Interviewer: The target is the Na+-translocating membrane potential-generating system MpsC domain-containing protein from Epulopiscium sp. Nele67-Bin004: MKRNIKKVSKIVNELTMFLLEHQSTNIKVGVRNFDDKVVITAVAEDIEKMDIAVTNLKKSLSYPRTREIEEYCWELTGESETESGLAIVGSMVDEATIDYDETQLYVQLTRLIKK

The starting binder is a nanobody, numbered sequentially along its chain: QVQLQESGGGLVAAGGSLRLSCAASGNTDGIHKMGWYRQAPGKERELVASIIGSDFTYYADSVKGRFTISRDNAKNTVYLAMASLKPEDTAVYYCAARKLPGGVLKSVGTGIHIYWGQGTQVTVSS

Predicted starting complex, target first:
Amino acid sequence: MKRNIKKVSKIVNELTMFLLEHQSTNIKVGVRNFDDKVVITAVAEDIEKMDIAVTNLKKSLSYPRTREIEEYCWELTGESETESGLAIVGSMVDEATIDYDETQLYVQLTRLIKK
Amino acid sequence: QVQLQESGGGLVAAGGSLRLSCAASGNTDGIHKMGWYRQAPGKERELVASIIGSDFTYYADSVKGRFTISRDNAKNTVYLAMASLKPEDTAVYYCAARKLPGGVLKSVGTGIHIYWGQGTQVTVSS
């Protein structure tokens, strides 16, 4: 069963697409697997309209993760190659932290792994 | 809490070099970014260089090609190698560390704490 791997990959894809759509010229994404969680980090430079980007991230990432919402969003677009936007990302993560200044945007996402 | 200890400042002739060091100690979990700021007399503090992780770097235009930031792997120590120094580089240089909030569910865009060192004087004589 590869569903968790697919969900992590979808998070990375959608976050990367978001950063590229905001005209970033330099992006680094990291994924760290632990027994009980996956931590995904992204750092980007040259974000166009940083205030708008951060506002969109905050809105999409602020919703609580619940099993019902996560499964609903996944069934709508999770295995689709069509862009799903940041809403599906928010439904799959438990913690999200954003740090930014005029030059860089940093995002850290944590997905807790439950059996 | 995080404590930052700087070293390596001093007086140097124009064209010379210095290497600043900053070691972080205390509760350092969650530090994602370290960097150097400087403040010349009568001016606002400005970002000089920063590093996320071990290799994602930023440099102000005024120091590109002359300054190099690095971070020792598995250590909470950041370095600033300064070369081809100019009198306009004269300032107090401050180490900074930015720490993510811990133990907060979906703490989007809040709780980032910035720790500052005491500063070290760099003086470049003409």

Designer: Every structure and outcome here is a computed prediction, with nothing measured in a lab.

Interviewer: What does His32Arg do in the binder's CDR1 loop?

Designer: Predicted binding is weaker. His32 hydrogen-bonds to target Asp99 and rests against target Tyr106, whereas the mutant cannot be placed reliably. Arginine's charge ought to suit aspartate, so its long, flexible shape may be the difficulty.

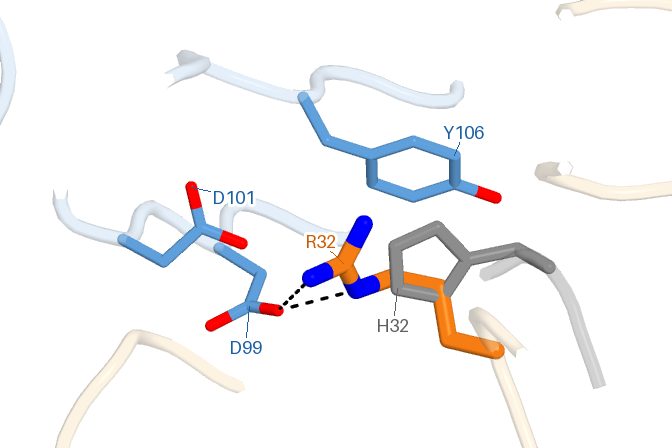
His32Arg near target Asp99, Asp101 and Tyr106, with the old side chain gray, the new one orange and target residues blue. In every panel, a dashed line is a polar contact in that particular model; the text goes by what most predictions agree on, which may be fewer bonds.

Interviewer: How about Asp55Met with Tyr58Met, in CDR2?

Designer: That mutant is predicted to bind far more weakly, with no dependable pose. Binder Asp55 forms a salt bridge with target Lys28, which methionine cannot do, and binder Tyr58 lies against target Thr103. Either replacement could be responsible.

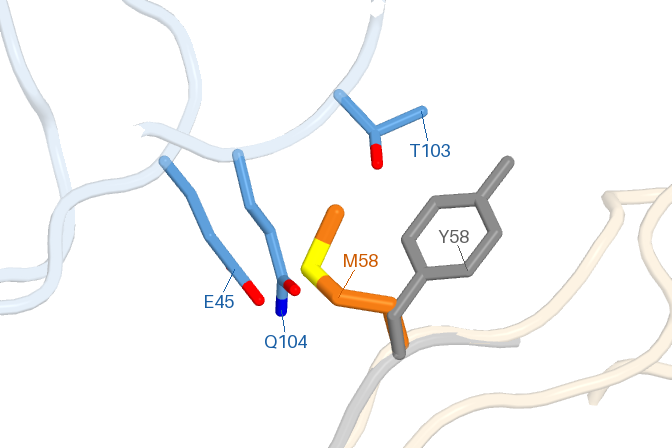
Tyr58Met laid onto the earlier pose, near target Glu45, Thr103 and Gln104.

Interviewer: And Ile52Phe, in the same loop?

Designer: Predicted binding is far weaker. Ile52 nestles against target Val43 and Tyr106, a hydrophobic patch suited to a compact, branched side chain. The mutant's placement is uncertain, but a rigid ring may be too bulky there.

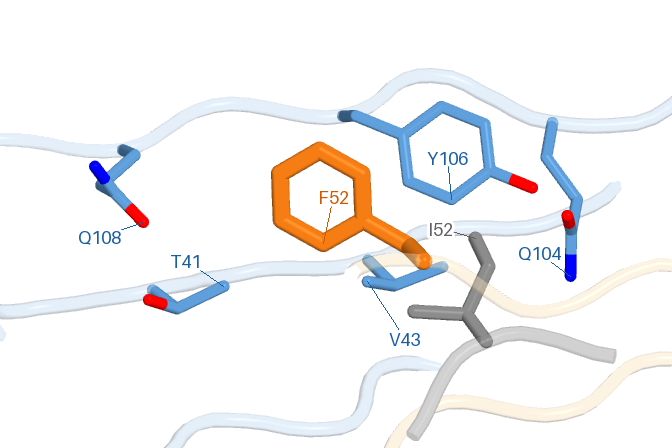
Ile52Phe among target Thr41, Val43, Gln104, Tyr106 and Gln108.

Interviewer: What happens with Pro101Val in CDR3?

Designer: It weakens predicted binding. Proline leans on target Thr97, while valine finds no consistent partner. Proline also restricts the backbone, which may help shape this loop.

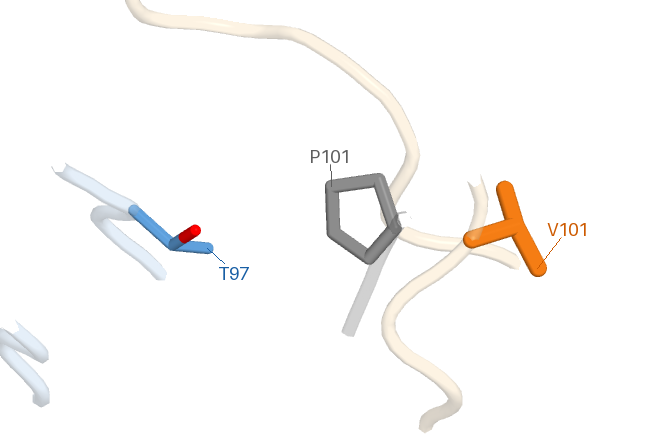
Pro101Val beside target Thr97.

Interviewer: What about His32Tyr in CDR1?

Designer: Predicted binding is stronger, and this mutant becomes the running best. Like histidine, tyrosine hydrogen-bonds to target Asp99 and sits against both it and target Tyr106. The unchanged contacts don't explain the gain, though the larger aromatic ring may fill the site better.

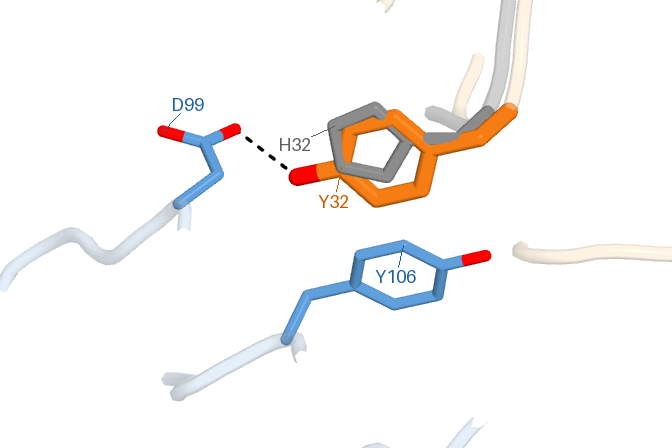
His32Tyr beside target Asp99 and Tyr106.

Interviewer: With Tyr32 carried forward, what does Gly103Pro do in CDR3?

Designer: Predicted binding is about the same, so glycine stays. Both residues only graze target Glu95. Binder Lys106 stops resting against target Tyr63, at no apparent net cost.

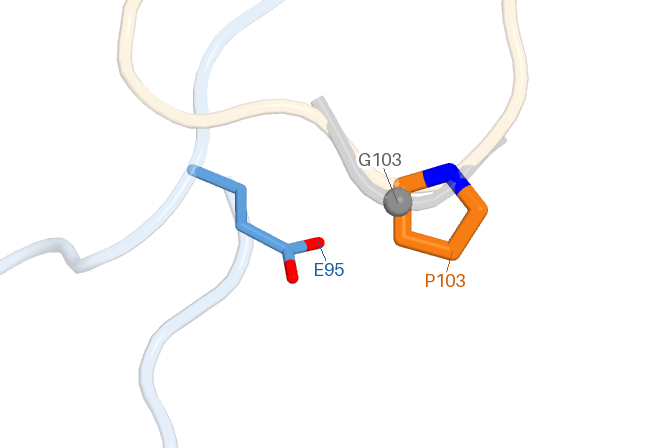
Gly103Pro near target Glu95.

Interviewer: How do Lys106Gly and Ile112Ala fare together in CDR3?

Designer: They strengthen predicted binding, and both join Tyr32 in the running best. Binder Lys106 hydrogen-bonds to the target backbone at Leu61, Tyr63, Gly90 and Val93. Glycine gives that up for a backbone-to-backbone hydrogen bond with target Asp94. Ala112 keeps isoleucine's contact with target Asp99 and adds a hydrogen bond to it through its own backbone.

Between them, binder Gly109 gains a backbone bond with target Ala96, and binder Val108 gains contact with target Ser62 and Ala96. Smaller side chains plausibly let the loop lie along the target's strand, though neither replacement can be credited alone.

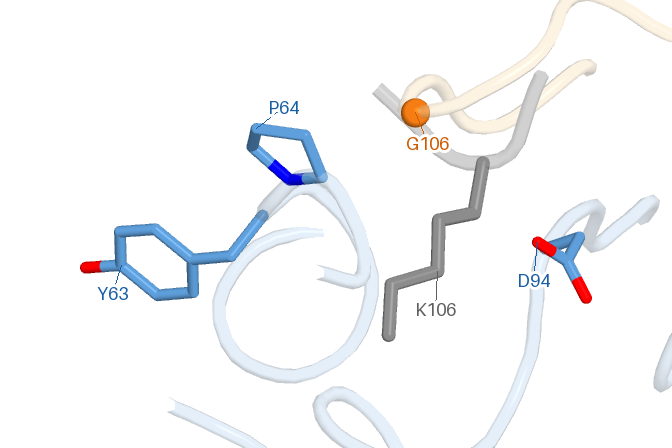
Lys106Gly, with the old binder laid onto the new pose, near target Tyr63, Pro64 and Asp94.

Interviewer: What comes of Ser107His in that loop?

Designer: Predicted binding hardly changes, and serine is kept. Serine brushes target Glu95 and Ala96, and histidine brushes only Ala96, so neither side chain seems to contribute much.

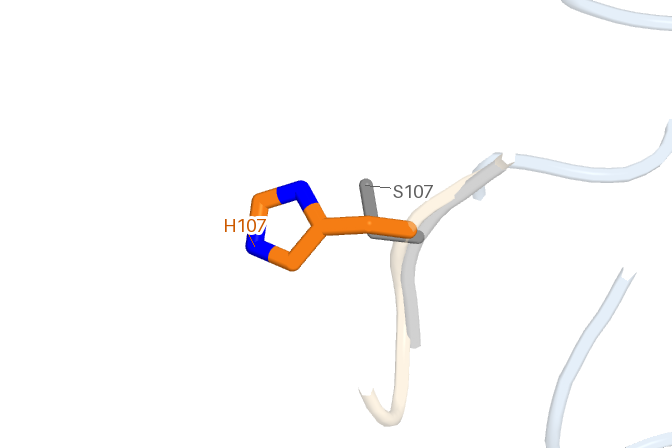
Ser107His, with no target residue close enough to draw.

Interviewer: And Gly103Pro with its neighbour Val104Gly?

Designer: Predicted binding stays level, so neither is adopted. Proline settles against target Glu95, while binder position 104 only skims target Asp94 and Glu95, with or without a side chain. Binder Val108 loses contact with target Lys58. These changes may be minor or may cancel.

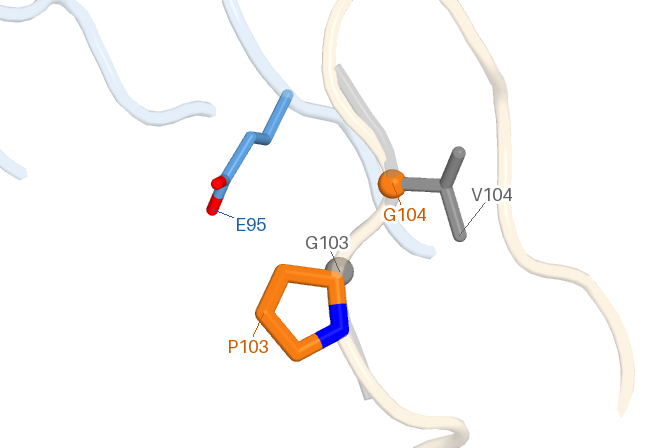
Gly103Pro and Val104Gly near target Glu95.

Interviewer: What about Tyr58Arg in CDR2 with Leu100Asp in CDR3?

Designer: Predicted binding is much weaker, and no reliable pose emerges. Binder Tyr58 normally meets target Thr103, and binder Leu100 covers target Tyr106 and Gln108. Charged groups are costly to bury, which could explain the loss at either position.

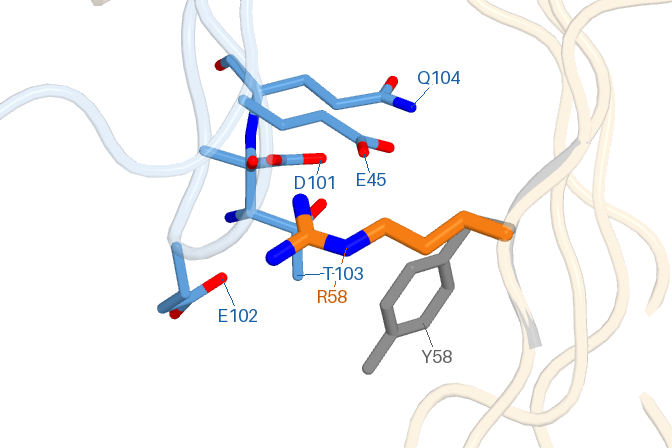
Tyr58Arg laid onto the earlier pose, near target Glu45, Asp101, Glu102, Thr103 and Gln104.

Interviewer: How does Tyr32Val in CDR1 do with Leu105Lys in CDR3?

Designer: This mutant is expected to bind far more weakly, and its placement is unresolved. Valine cannot supply tyrosine's hydrogen bond to target Asp99. Binder Leu105 rests on target Asp94 and Glu95, where lysine might seem welcome, but the pair doesn't reveal its separate effect.

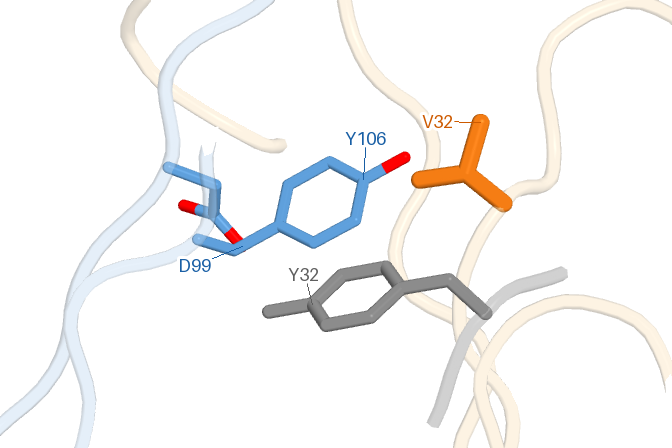
Tyr32Val beside target Asp99 and Tyr106.

Interviewer: Suppose Gly103Pro comes with Thr110Val, also in CDR3?

Designer: Predicted binding is essentially unchanged, and the running best stands. Valine resembles threonine in shape and keeps its contacts with target Lys58 and Ile98. Pro103 meets target Glu95, and binder Leu100 and Pro101 settle onto target Thr97, without evident benefit.

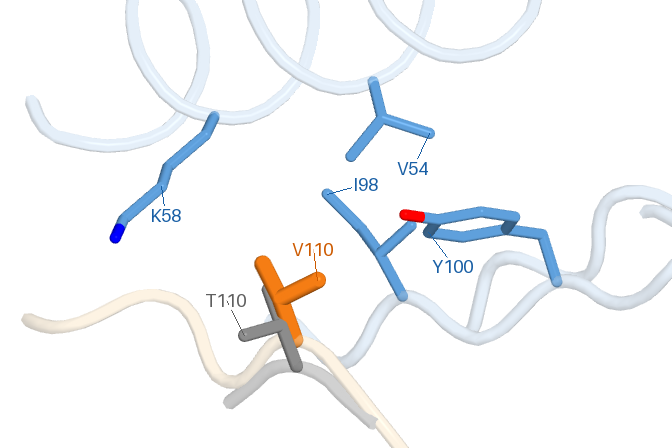
Thr110Val among target Val54, Lys58, Ile98 and Tyr100.

Interviewer: And Thr110Asp?

Designer: Predicted binding weakens. Aspartate forms a salt bridge with target Lys58 but loses threonine's contact with target Ile98. Covering that hydrophobic side chain seems to be worth more than pairing the charges.

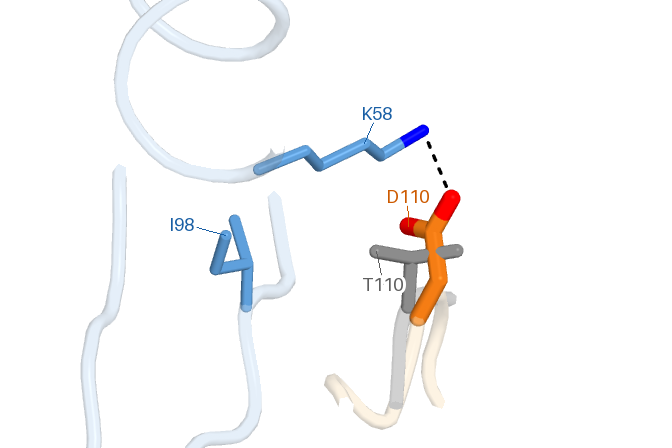
Thr110Asp beside target Lys58 and Ile98.

Interviewer: What follows from Tyr32Leu in CDR1 with Gly106Leu in CDR3?

Designer: Far weaker predicted binding. Leu32 still touches target Asp99 and Tyr106, without the hydrogen bond. Leu106 exchanges the backbone bond with target Asp94 for contacts with target Lys58, Ser62, Ala96 and Ile98. The binder shifts, and although CDR2 finds new contacts, its Asp55 loses the salt bridge to target Lys28 and its Phe56 leaves target Asn26 and Glu45.

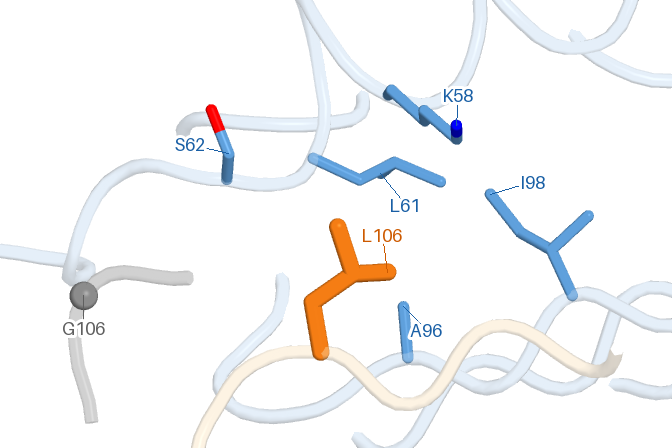
Gly106Leu, with the old binder laid onto the new pose, among target Lys58, Leu61, Ser62, Ala96 and Ile98.

Interviewer: And Tyr32His with Gly106Val, at the same positions?

Designer: Again, predicted binding is far weaker. Histidine retains the hydrogen bond to target Asp99, while valine trades the bond with target Asp94 for contacts with target Leu61, Ser62, Ala96 and Ile98. The pose moves, separating binder Ile52 from target Val43 and binder Asp55 from target Lys28. Both shifted mutants suggest that a hydrophobic side chain at binder position 106 displaces the nanobody, but both also lack Tyr32.

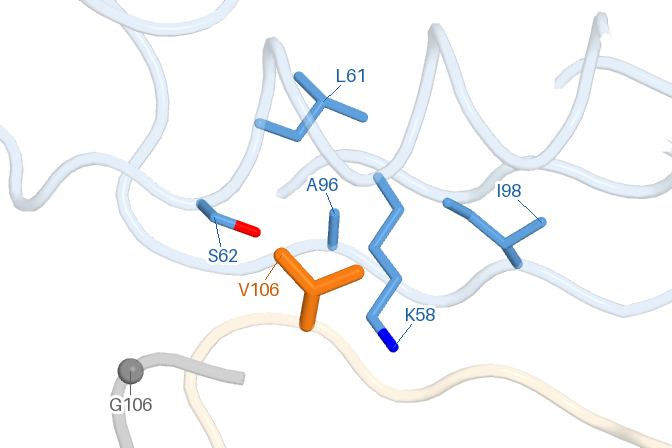
Gly106Val, with the old binder laid onto the new pose, among target Lys58, Leu61, Ser62, Ala96 and Ile98.

Interviewer: What about Ser50Leu in CDR2 with Pro101Arg in CDR3?

Designer: The pair greatly weakens predicted binding. Serine only brushes target Gln104, as proline does target Thr97, and neither replacement holds a lasting contact. Elsewhere, binder Asp55, Phe56 and Tyr58 lose their respective contacts with target Lys28, Asn26 and Thr103. The damage therefore looks indirect, perhaps through altered loop shape.

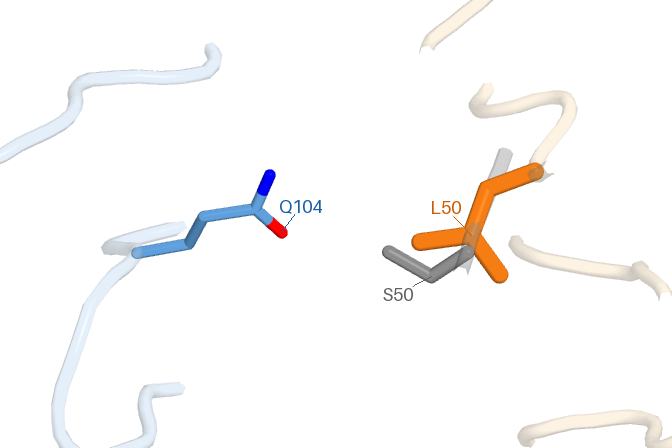
Ser50Leu near target Gln104.

Interviewer: What does Thr110Val do alone?

Designer: It leaves predicted binding about where it is, so threonine remains. Contacts with target Lys58 and Ile98 persist, and binder Leu100 and Pro101 again reach target Thr97. Threonine's hydroxyl appears dispensable.

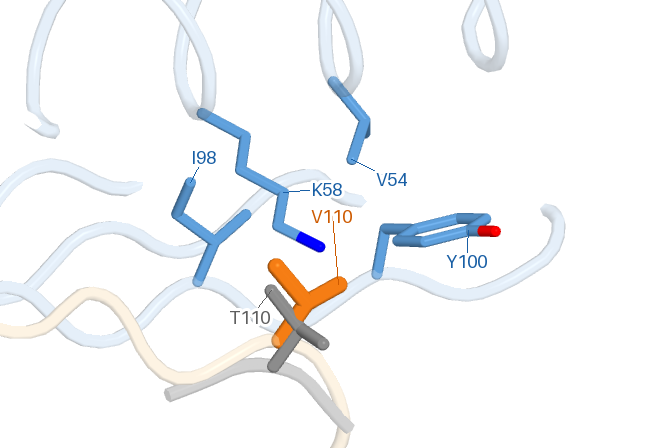
Thr110Val near target Val54, Lys58, Ile98 and Tyr100.

Interviewer: How about Gly103Asn with Ser107Tyr in CDR3?

Designer: Predicted binding is weaker. Asparagine meets target Glu95, Tyr107 makes a backbone-to-backbone bond with target Ala96, and binder Leu100 reaches target Thr97. However, binder Leu105 comes off target Glu95 and binder Val108 off target Ile98, and those losses may outweigh the gains.

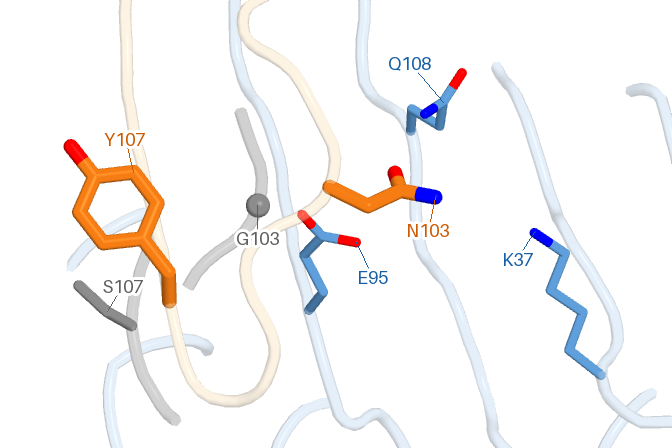
Ser107Tyr and Gly103Asn near target Lys37, Glu95 and Gln108.

Interviewer: Which design is best overall?

Designer: The one carrying His32Tyr, Lys106Gly and Ile112Ala. Its predicted binding is far stronger than the starting nanobody's, with moderate confidence in the modelled interface. Its sequence is: QVQLQESGGGLVAAGGSLRLSCAASGNTDGIYKMGWYRQAPGKERELVASIIGSDFTYYADSVKGRFTISRDNAKNTVYLAMASLKPEDTAVYYCAARKLPGGVLGSVGTGAHIYWGQGTQVTVSS

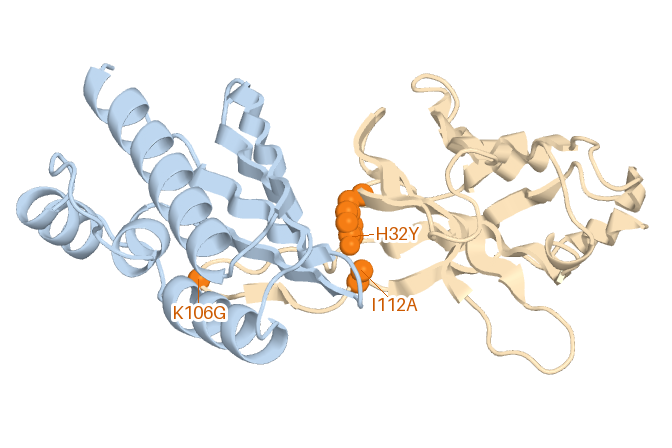
The whole final complex, with the target pale blue, the binder pale orange and side chains that differ from the start as orange spheres.

Interviewer: So what does this target want from a binder?

Designer: The predictions favor a CDR3 whose backbone lies along the target strand from Asp94 to Asp99, using glycines at binder positions 106, 109 and 111 and a small residue at 112. Binder Val108 and a threonine or valine at 110 cover target Lys58 and Ile98, while binder Leu100 and Leu105 add nonpolar contacts.

Around target Asp99, they favor tyrosine at binder position 32, alongside a salt bridge from binder Arg98. Binder Lys33 and Asp55 pair with target Asp101 and Lys28, and CDR2 supplies compact Ile52 and aromatic Phe56 and Tyr58. Several of these roles rest on modelled contacts alone.

The predictions argue against arginine at binder position 32, a bulky ring at 52, replacing Pro101 and aspartate at 110. Less certainly, since the evidence comes from paired replacements, they discourage charges at 58 or 100 and hydrophobic side chains at 106.